Biochemist: The target is Cas2, a CRISPR-associated endonuclease from Acidithiobacillaceae, and the binder is an antibody Fv, numbered sequentially along each chain.

Target sequence: MSRLWMICYDINDSRRRRAIEQELQRYGDRVQKSVFECLLNPEQLRALRTNLLLFLDQEHDSIRYYPLCKRCQDKVCWQGIGNRPDTAEWHIM

Starting heavy and light chains: VH: QVQLLESGAELARPGASVKLSCKASGYDSTDERAQWVRQRPGQGLEWIGAIYLPLGITRYSQKFKGKATLTADTSSSTASMQLSSLASEDSAVYYCARGPPGMGYWGQGTSVTVSS VL: DIQMTQSPSSLSASLGGKVTITCKANQDIDDYVAWYQHKPGKGPRLLIYYSDLLASGISSRFSGSGSGRDYSFSISNLEPEDAATYYCLQLYSLPRTFGGGTKLEIK

This is the structural model for those sequences.
Amino acid sequence: MSRLWMICYDINDSRRRRAIEQELQRYGDRVQKSVFECLLNPEQLRALRTNLLLFLDQEHDSIRYYPLCKRCQDKVCWQGIGNRPDTAEWHIM
Amino acid sequence: QVQLLESGAELARPGASVKLSCKASGYDSTDERAQWVRQRPGQGLEWIGAIYLPLGITRYSQKFKGKATLTADTSSSTASMQLSSLASEDSAVYYCARGPPGMGYWGQGTSVTVSS
Amino acid sequence: DIQMTQSPSSLSASLGGKVTITCKANQDIDDYVAWYQHKPGKGPRLLIYYSDLLASGISSRFSGSGSGRDYSFSISNLEPEDAATYYCLQLYSLPRTFGGGTKLEIK
């Protein structure tokens, strides 16, 4: 069962940051400079976390994964440039 | 189908270097990482390190820092590992592994023998 | 570093039987475990990943389970080709670490 994840990161090297962003783009959309919204089932989340380990300097970098339940997804608000989170399942199929 | 073509067996003298290669063949759009694993005679499997081919980003097990150097050629989908300052304890079979989840496809291994 | 304690180190079993191998991590690894079969002269072969998912093309005679720190791998209806050494691998952090291996003999 897929869930929307807000993934936020602070990466202190431009090459590693680019690698992380390339990987995140496979699963979702950039919504802010260092924030992606990704629709992931449990296997996809595990694969993503496994793949990102190569790019993470555990002493200087951080990445956080926030799950959004369906109720929370419907309540997302935004100001400025932005859109409602994309939760359409057909994009995955 | 993905297949891993590892370079052939190596016989080397102490102090020398060897370079092992691992080429993925077949459709490879999702196989952007290569990892290296060692097995010494009578021992288990040891992870050496990994490389992300498109950007050359590497990670090494602490044990192999200074011993192993990973490089890659994305256009040929080839990962390489150079082992330097070879000693008898470096005699082992070296495996290349690629594909999801992390190590889904493995080569048959390259034997490296270090003898005086 | 995460240590994977695999047991037993060897076992012998009869055709058609069932065996179970375990790996215990020294911290929670959230199902980030893979299991491999390794035969001499060949590269390891992925059987199970993320604790309980069967790899593509692998017989359902192989199965995995577990959570937290404790993981198990089983082979049912043993066949002669199952004689091999089996390894668990944690995928939770770097460096990647394998269990010590289990040599399975079929008598």

What is the site like?

Structural biologist: It is mostly helical, mixing charged residues such as target Arg15, Glu23 and Arg46 with hydrophobic Leu53, Leu54 and Phe55. Every structure here is predicted, and every effect comes from a computed assessment of the interface, not a measurement.

Biochemist: Heavy Tyr52 lies against target Ala19 and Phe55 and hydrogen-bonds to Gln22. Would heavy Tyr52Leu be predicted to bind less well than the starting design?

Structural biologist: Yes, far less well. The complex no longer settles into a reliable pose. Leucine lacks both the ring and the hydroxyl, so it probably cannot span that mixed hydrophobic and polar patch. Tyrosine stays.

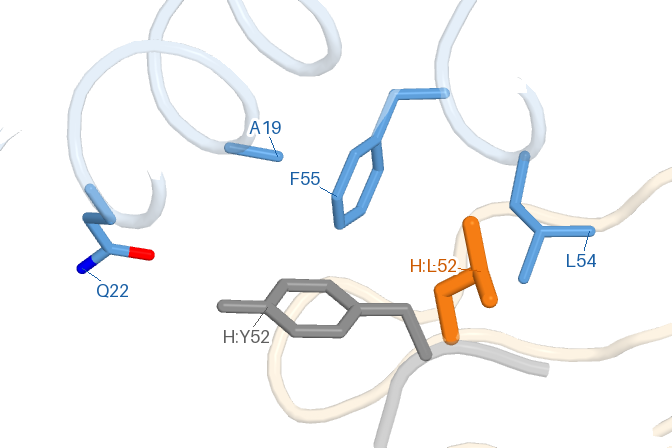
Heavy Tyr52Leu near target Ala19, Gln22, Leu54 and Phe55, with the old side chain gray, the new one orange and target residues blue. Only one of the repeated predictions is pictured each time, with dashes for its possible hydrogen bonds; the description keeps to bonds found in a majority of the models.

Biochemist: Light Asp31 rests against target Arg46 in a salt bridge, while light Leu91 grazes target Thr50 and Leu53. After light Asp31Gly+Leu91Ile, is modelled binding more or less avid?

Structural biologist: More avid, it seems, so this candidate becomes the incumbent. Gly31 has no stable contact, and Ile91 still only grazes. Heavy Glu32 even loses its salt bridge to target Arg26, and light Tyr32 its hydrogen bond to target Arg49. The contacts don't explain the gain, and neither edit can be credited alone.

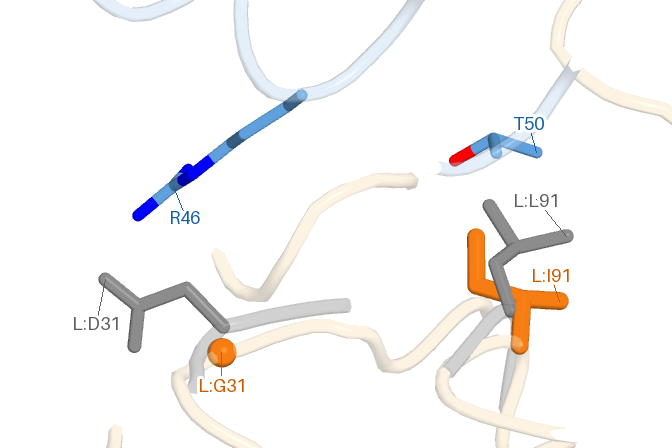
Light Asp31Gly+Leu91Ile with target Arg46 and Thr50.

Biochemist: Heavy Ile51 just brushes target Leu54. Say we introduce heavy Ile51Val: predicted gain, loss or no real change?

Structural biologist: Loss. Valine brushes Leu54 too. Elsewhere, heavy Leu55 stops resting against target Arg15, although the Arg26 salt bridge returns and light Tyr50 meets target Ala47. Perhaps isoleucine's extra carbon supports CDR-H2 from within.

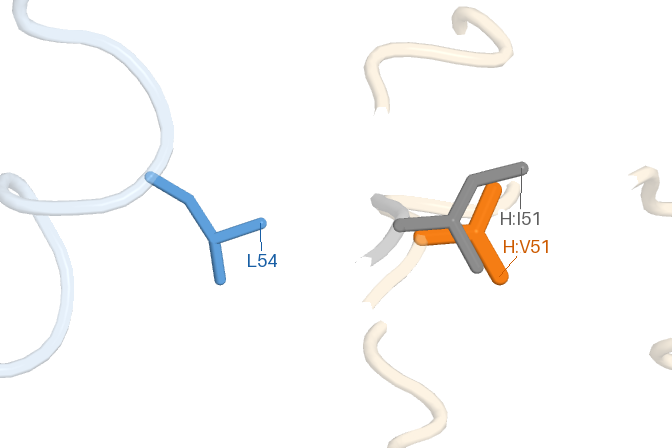
Heavy Ile51Val beside target Leu54.

Biochemist: Light Asp52, in CDR-L2, has no lasting contact with the target. With light Asp52Asn, is the binder expected to attach better?

Structural biologist: Yes, better, and the edit is carried forward. Asn52 makes no stable contact either. Nearby light Tyr50 gains packing against target Ala47, but that also happened with heavy Ile51Val, so it is a weak explanation. Removing the charge may help the loop indirectly.

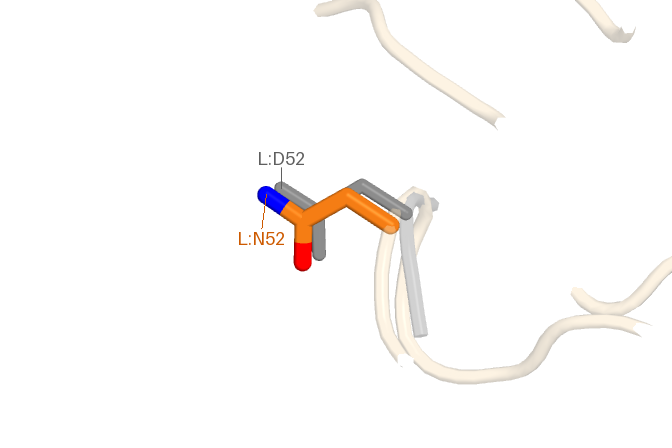
Light Asp52Asn, with no target residue close enough to be drawn.

Biochemist: Heavy Thr30 sits against target Arg26. Does computed binding rise after heavy Thr30Met?

Structural biologist: No, it stays flat. Methionine keeps that contact and adds a hydrogen bond to Arg26 through its backbone, which apparently counts for little. The incumbent stands.

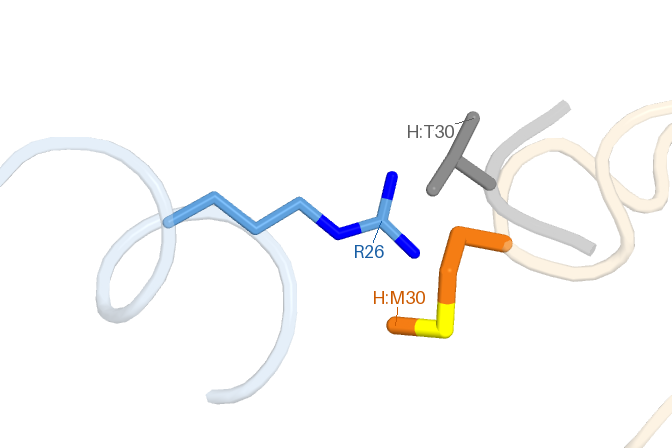
Heavy Thr30Met beside target Arg26.

Biochemist: Heavy Arg33 forms a salt bridge with target Glu23, hydrogen-bonds to the backbone of target Asn51, and lies against Asn51 and Leu54. Would heavy Arg33Asn be predicted to bind less well than the incumbent?

Structural biologist: Yes, less well. Asparagine retains only the Leu54 contact, and new light-chain contacts with target Glu43 and Thr50 don't compensate. A short, neutral side chain presumably cannot replace arginine's reach and charge.

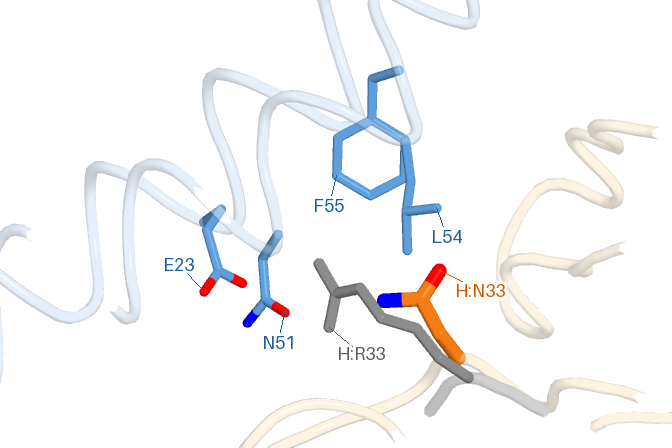
Heavy Arg33Asn with target Glu23, Asn51, Leu54 and Phe55.

Biochemist: Heavy Ala50 nestles against target Leu54. Does heavy Ala50Pro make predicted binding more or less avid?

Structural biologist: Less avid, it seems. Proline still meets Leu54, but heavy Arg33 loses its bond to target Asn51 and sits near the like-charged target Arg26. Heavy Leu55 and Arg59 lose packing too. Proline's constrained backbone, which lacks an amide hydrogen, may distort the strand leading into CDR-H2.

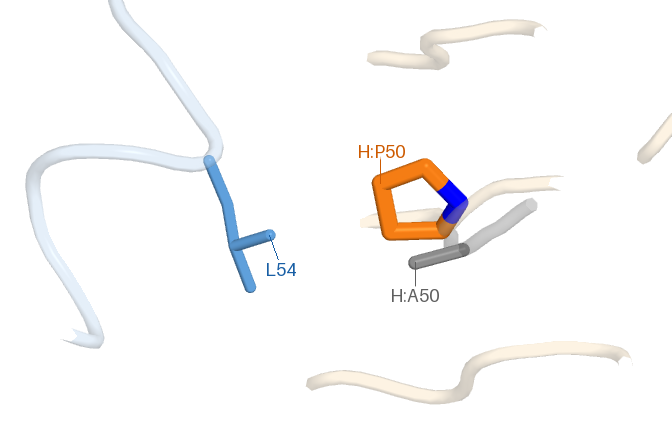
Heavy Ala50Pro beside target Leu54.

Biochemist: Light Arg96 makes only glancing contact with target Thr50 and Leu53 in the incumbent. Suppose we make light Arg96Tyr: gain, loss or no real change in the model?

Structural biologist: Gain, giving a new incumbent. Tyrosine settles against target Leu53. Heavy Arg59 now hydrogen-bonds to that leucine's backbone, and light Tyr92 gains packing and a backbone hydrogen bond with target Arg49. An aromatic ring probably suits this hydrophobic spot better than an unpaired charge does.

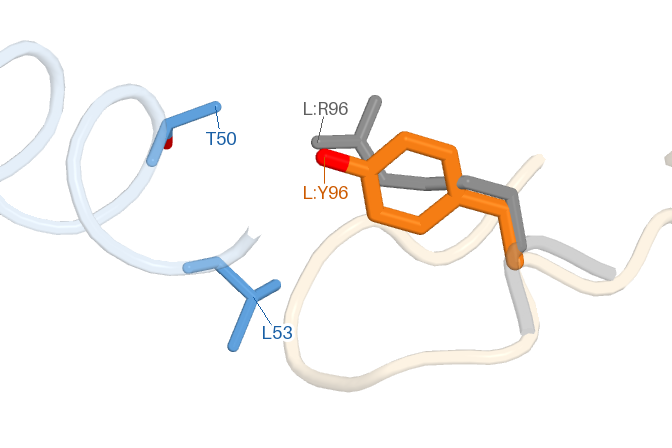
Light Arg96Tyr with target Thr50 and Leu53.

Biochemist: Heavy Ala50 now only skims target Leu54. Is heavy Ala50Ser expected to attach better?

Structural biologist: No, about as before, so alanine stays. Serine rests against Leu54, while heavy Ile57 loses contact with target Arg16 and heavy Arg59 its bond to target Leu53. The position seems to accept a small residue with an ordinary backbone.

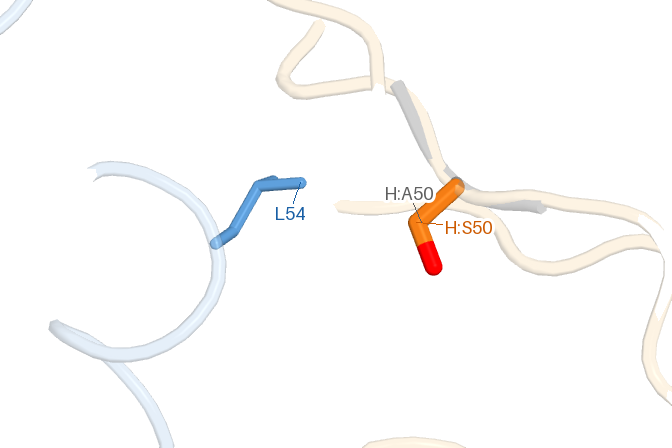
Heavy Ala50Ser beside target Leu54.

Biochemist: Heavy Gly56 is at the edge of contact with target Arg15. Determine whether predicted binding rises after heavy Gly56Tyr.

Structural biologist: It stays flat, and glycine remains. Tyrosine hardly reaches Arg15 either, so the added bulk apparently finds nothing to hold.

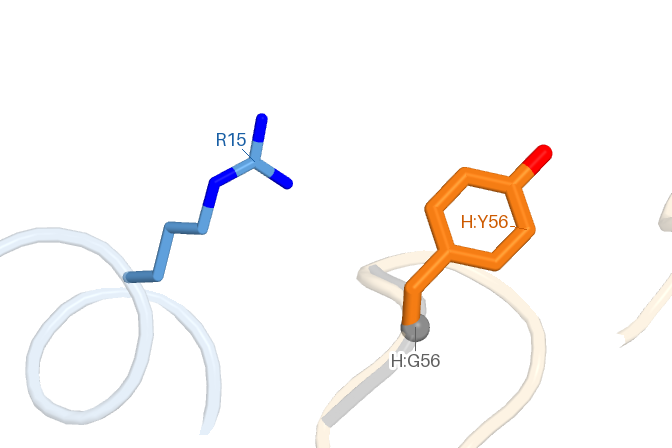
Heavy Gly56Tyr near target Arg15.

Biochemist: Heavy Leu55 lies against target Arg15 and Ala19, and its backbone hydrogen-bonds to Arg15. Would heavy Leu55Ile bind less well in the model?

Structural biologist: No, about as well, and it isn't adopted. The backbone bond survives but the packing goes, and heavy Tyr52 loses target Ala19 and Gln22. Those contacts may matter less than they appear to.

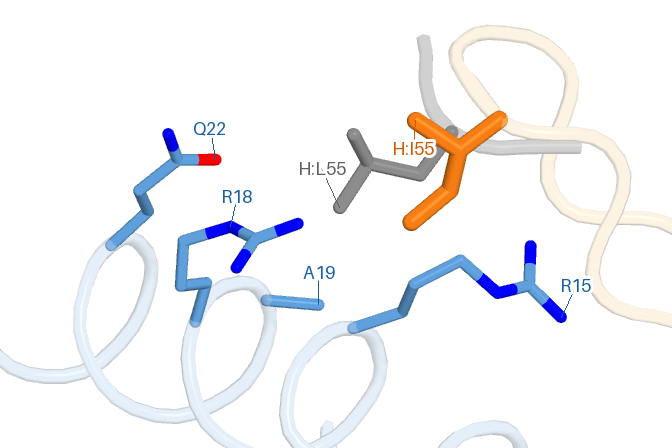
Heavy Leu55Ile with target Arg15, Arg18, Ala19 and Gln22.

Biochemist: Light Tyr32 leans on target Arg46 and Arg49. After light Tyr32Ile, is computed binding more or less avid?

Structural biologist: Less avid, it seems. Isoleucine keeps only Arg46, and light Gly31 and Tyr50 lose their hydrogen bonds to that arginine. A salt bridge from light Asp30 to target Arg49 doesn't make up for it. A broad ring probably supports both arginines in a way a branched side chain cannot.

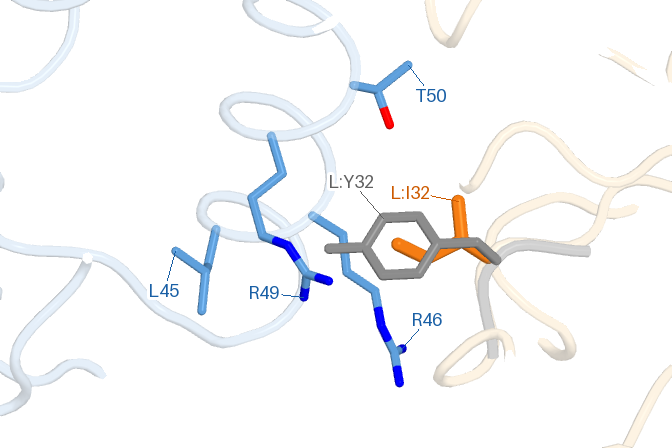
Light Tyr32Ile with target Leu45, Arg46, Arg49 and Thr50.

Biochemist: Light Gly31 currently hydrogen-bonds to target Arg46 through its backbone. Say we try light Gly31Tyr: predicted gain, loss or no real change?

Structural biologist: No real change, so glycine stays. Tyrosine lies against Arg46, but the backbone bonds to it from light positions 31 and 50 disappear. Packing may simply be traded for hydrogen bonding.

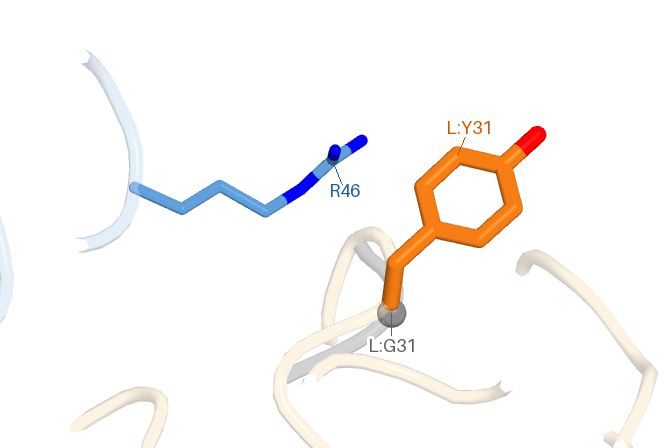
Light Gly31Tyr beside target Arg46.

Biochemist: Light Tyr50 covers target Arg46 and Ala47 and hydrogen-bonds to both and to Thr50. Light Ile91 grazes target Thr50 and Leu53. Is light Tyr50Trp+Ile91Leu expected to attach better?

Structural biologist: No, about as before, and the incumbent stands. Tryptophan gives up the hydrogen bonds but spreads over target Glu43, Arg46, Ala47 and Thr50, while Leu91 remains marginal. Wider packing may offset the lost bonds, though the two edits cannot be separated.

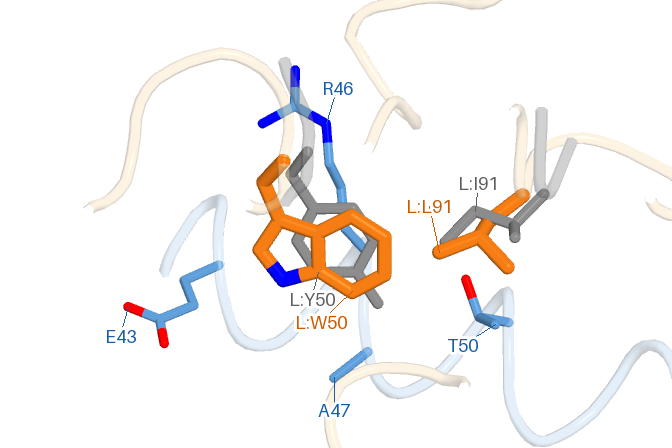
Light Tyr50Trp+Ile91Leu with target Glu43, Arg46, Ala47 and Thr50.

Biochemist: Back to heavy Leu55, with its packing against target Arg15 and Ala19 and its backbone bond to Arg15. Does modelled binding rise after heavy Leu55Gly?

Structural biologist: No, it stays flat, and leucine remains. Glycine scarcely meets Arg15, and heavy Tyr52 again loses its bond to target Gln22. Together with the isoleucine candidate, this suggests that the side chain at 55 contributes little, and that Tyr52 matters for more than that hydrogen bond.

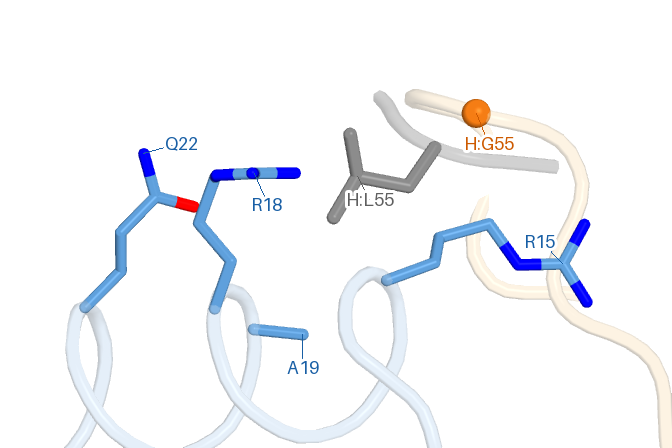
Heavy Leu55Gly with target Arg15, Arg18, Ala19 and Gln22.

Biochemist: Light Tyr92 rests against target Arg49 and hydrogen-bonds to it through the backbone. Would light Tyr92Phe be predicted to bind less well?

Structural biologist: No, about as well. Phenylalanine keeps both interactions, as neither appears to need the hydroxyl. The incumbent is unchanged.

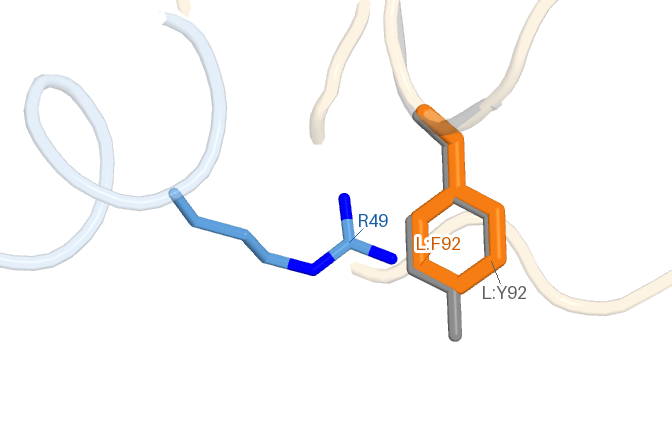
Light Tyr92Phe beside target Arg49.

Biochemist: Which design comes out best overall?

Structural biologist: The one carrying light Asp31Gly+Asp52Asn+Leu91Ile+Arg96Tyr, with the heavy chain unchanged. Its interface is confidently modelled, and it is predicted to bind far better than the starting design.

Its sequences are: VH: QVQLLESGAELARPGASVKLSCKASGYDSTDERAQWVRQRPGQGLEWIGAIYLPLGITRYSQKFKGKATLTADTSSSTASMQLSSLASEDSAVYYCARGPPGMGYWGQGTSVTVSS VL: DIQMTQSPSSLSASLGGKVTITCKANQDIDGYVAWYQHKPGKGPRLLIYYSNLLASGISSRFSGSGSGRDYSFSISNLEPEDAATYYCLQIYSLPYTFGGGTKLEIK

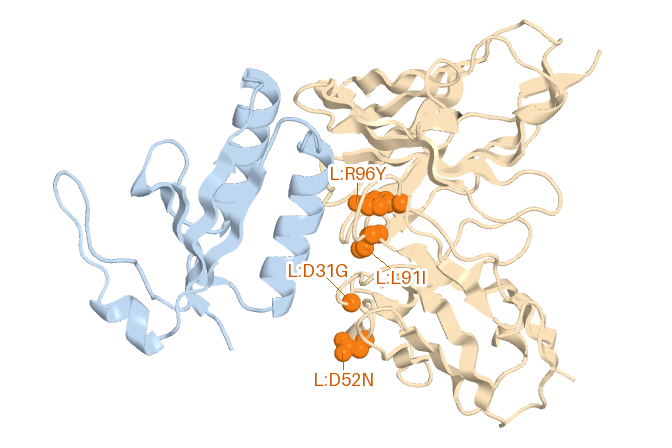
The whole final complex, with the target pale blue, the binder pale orange and side chains that differ from the start as orange spheres.

Biochemist: So what does this target want from a binder?

Structural biologist: The predictions favor tyrosine at heavy 52 against target Ala19 and Phe55, and a long, positive side chain at heavy 33 to reach target Glu23. On the light chain, they favor tyrosine at 32 against target Arg46 and Arg49, and at 96 against target Leu53. They also prefer isoleucine at heavy 51 and asparagine at light 52, for reasons the contacts leave unclear. Light Gly31 and Ile91 are supported only as a pair.

Heavy 30, 55 and 56 and light 31 tolerate the replacements tried, and either tyrosine or phenylalanine serves at light 92. Heavy 50 takes alanine or serine. What the predictions disfavor is proline there, shortening heavy Arg33 or Ile51, and exchanging the ring of heavy Tyr52 or light Tyr32 for a branched aliphatic side chain.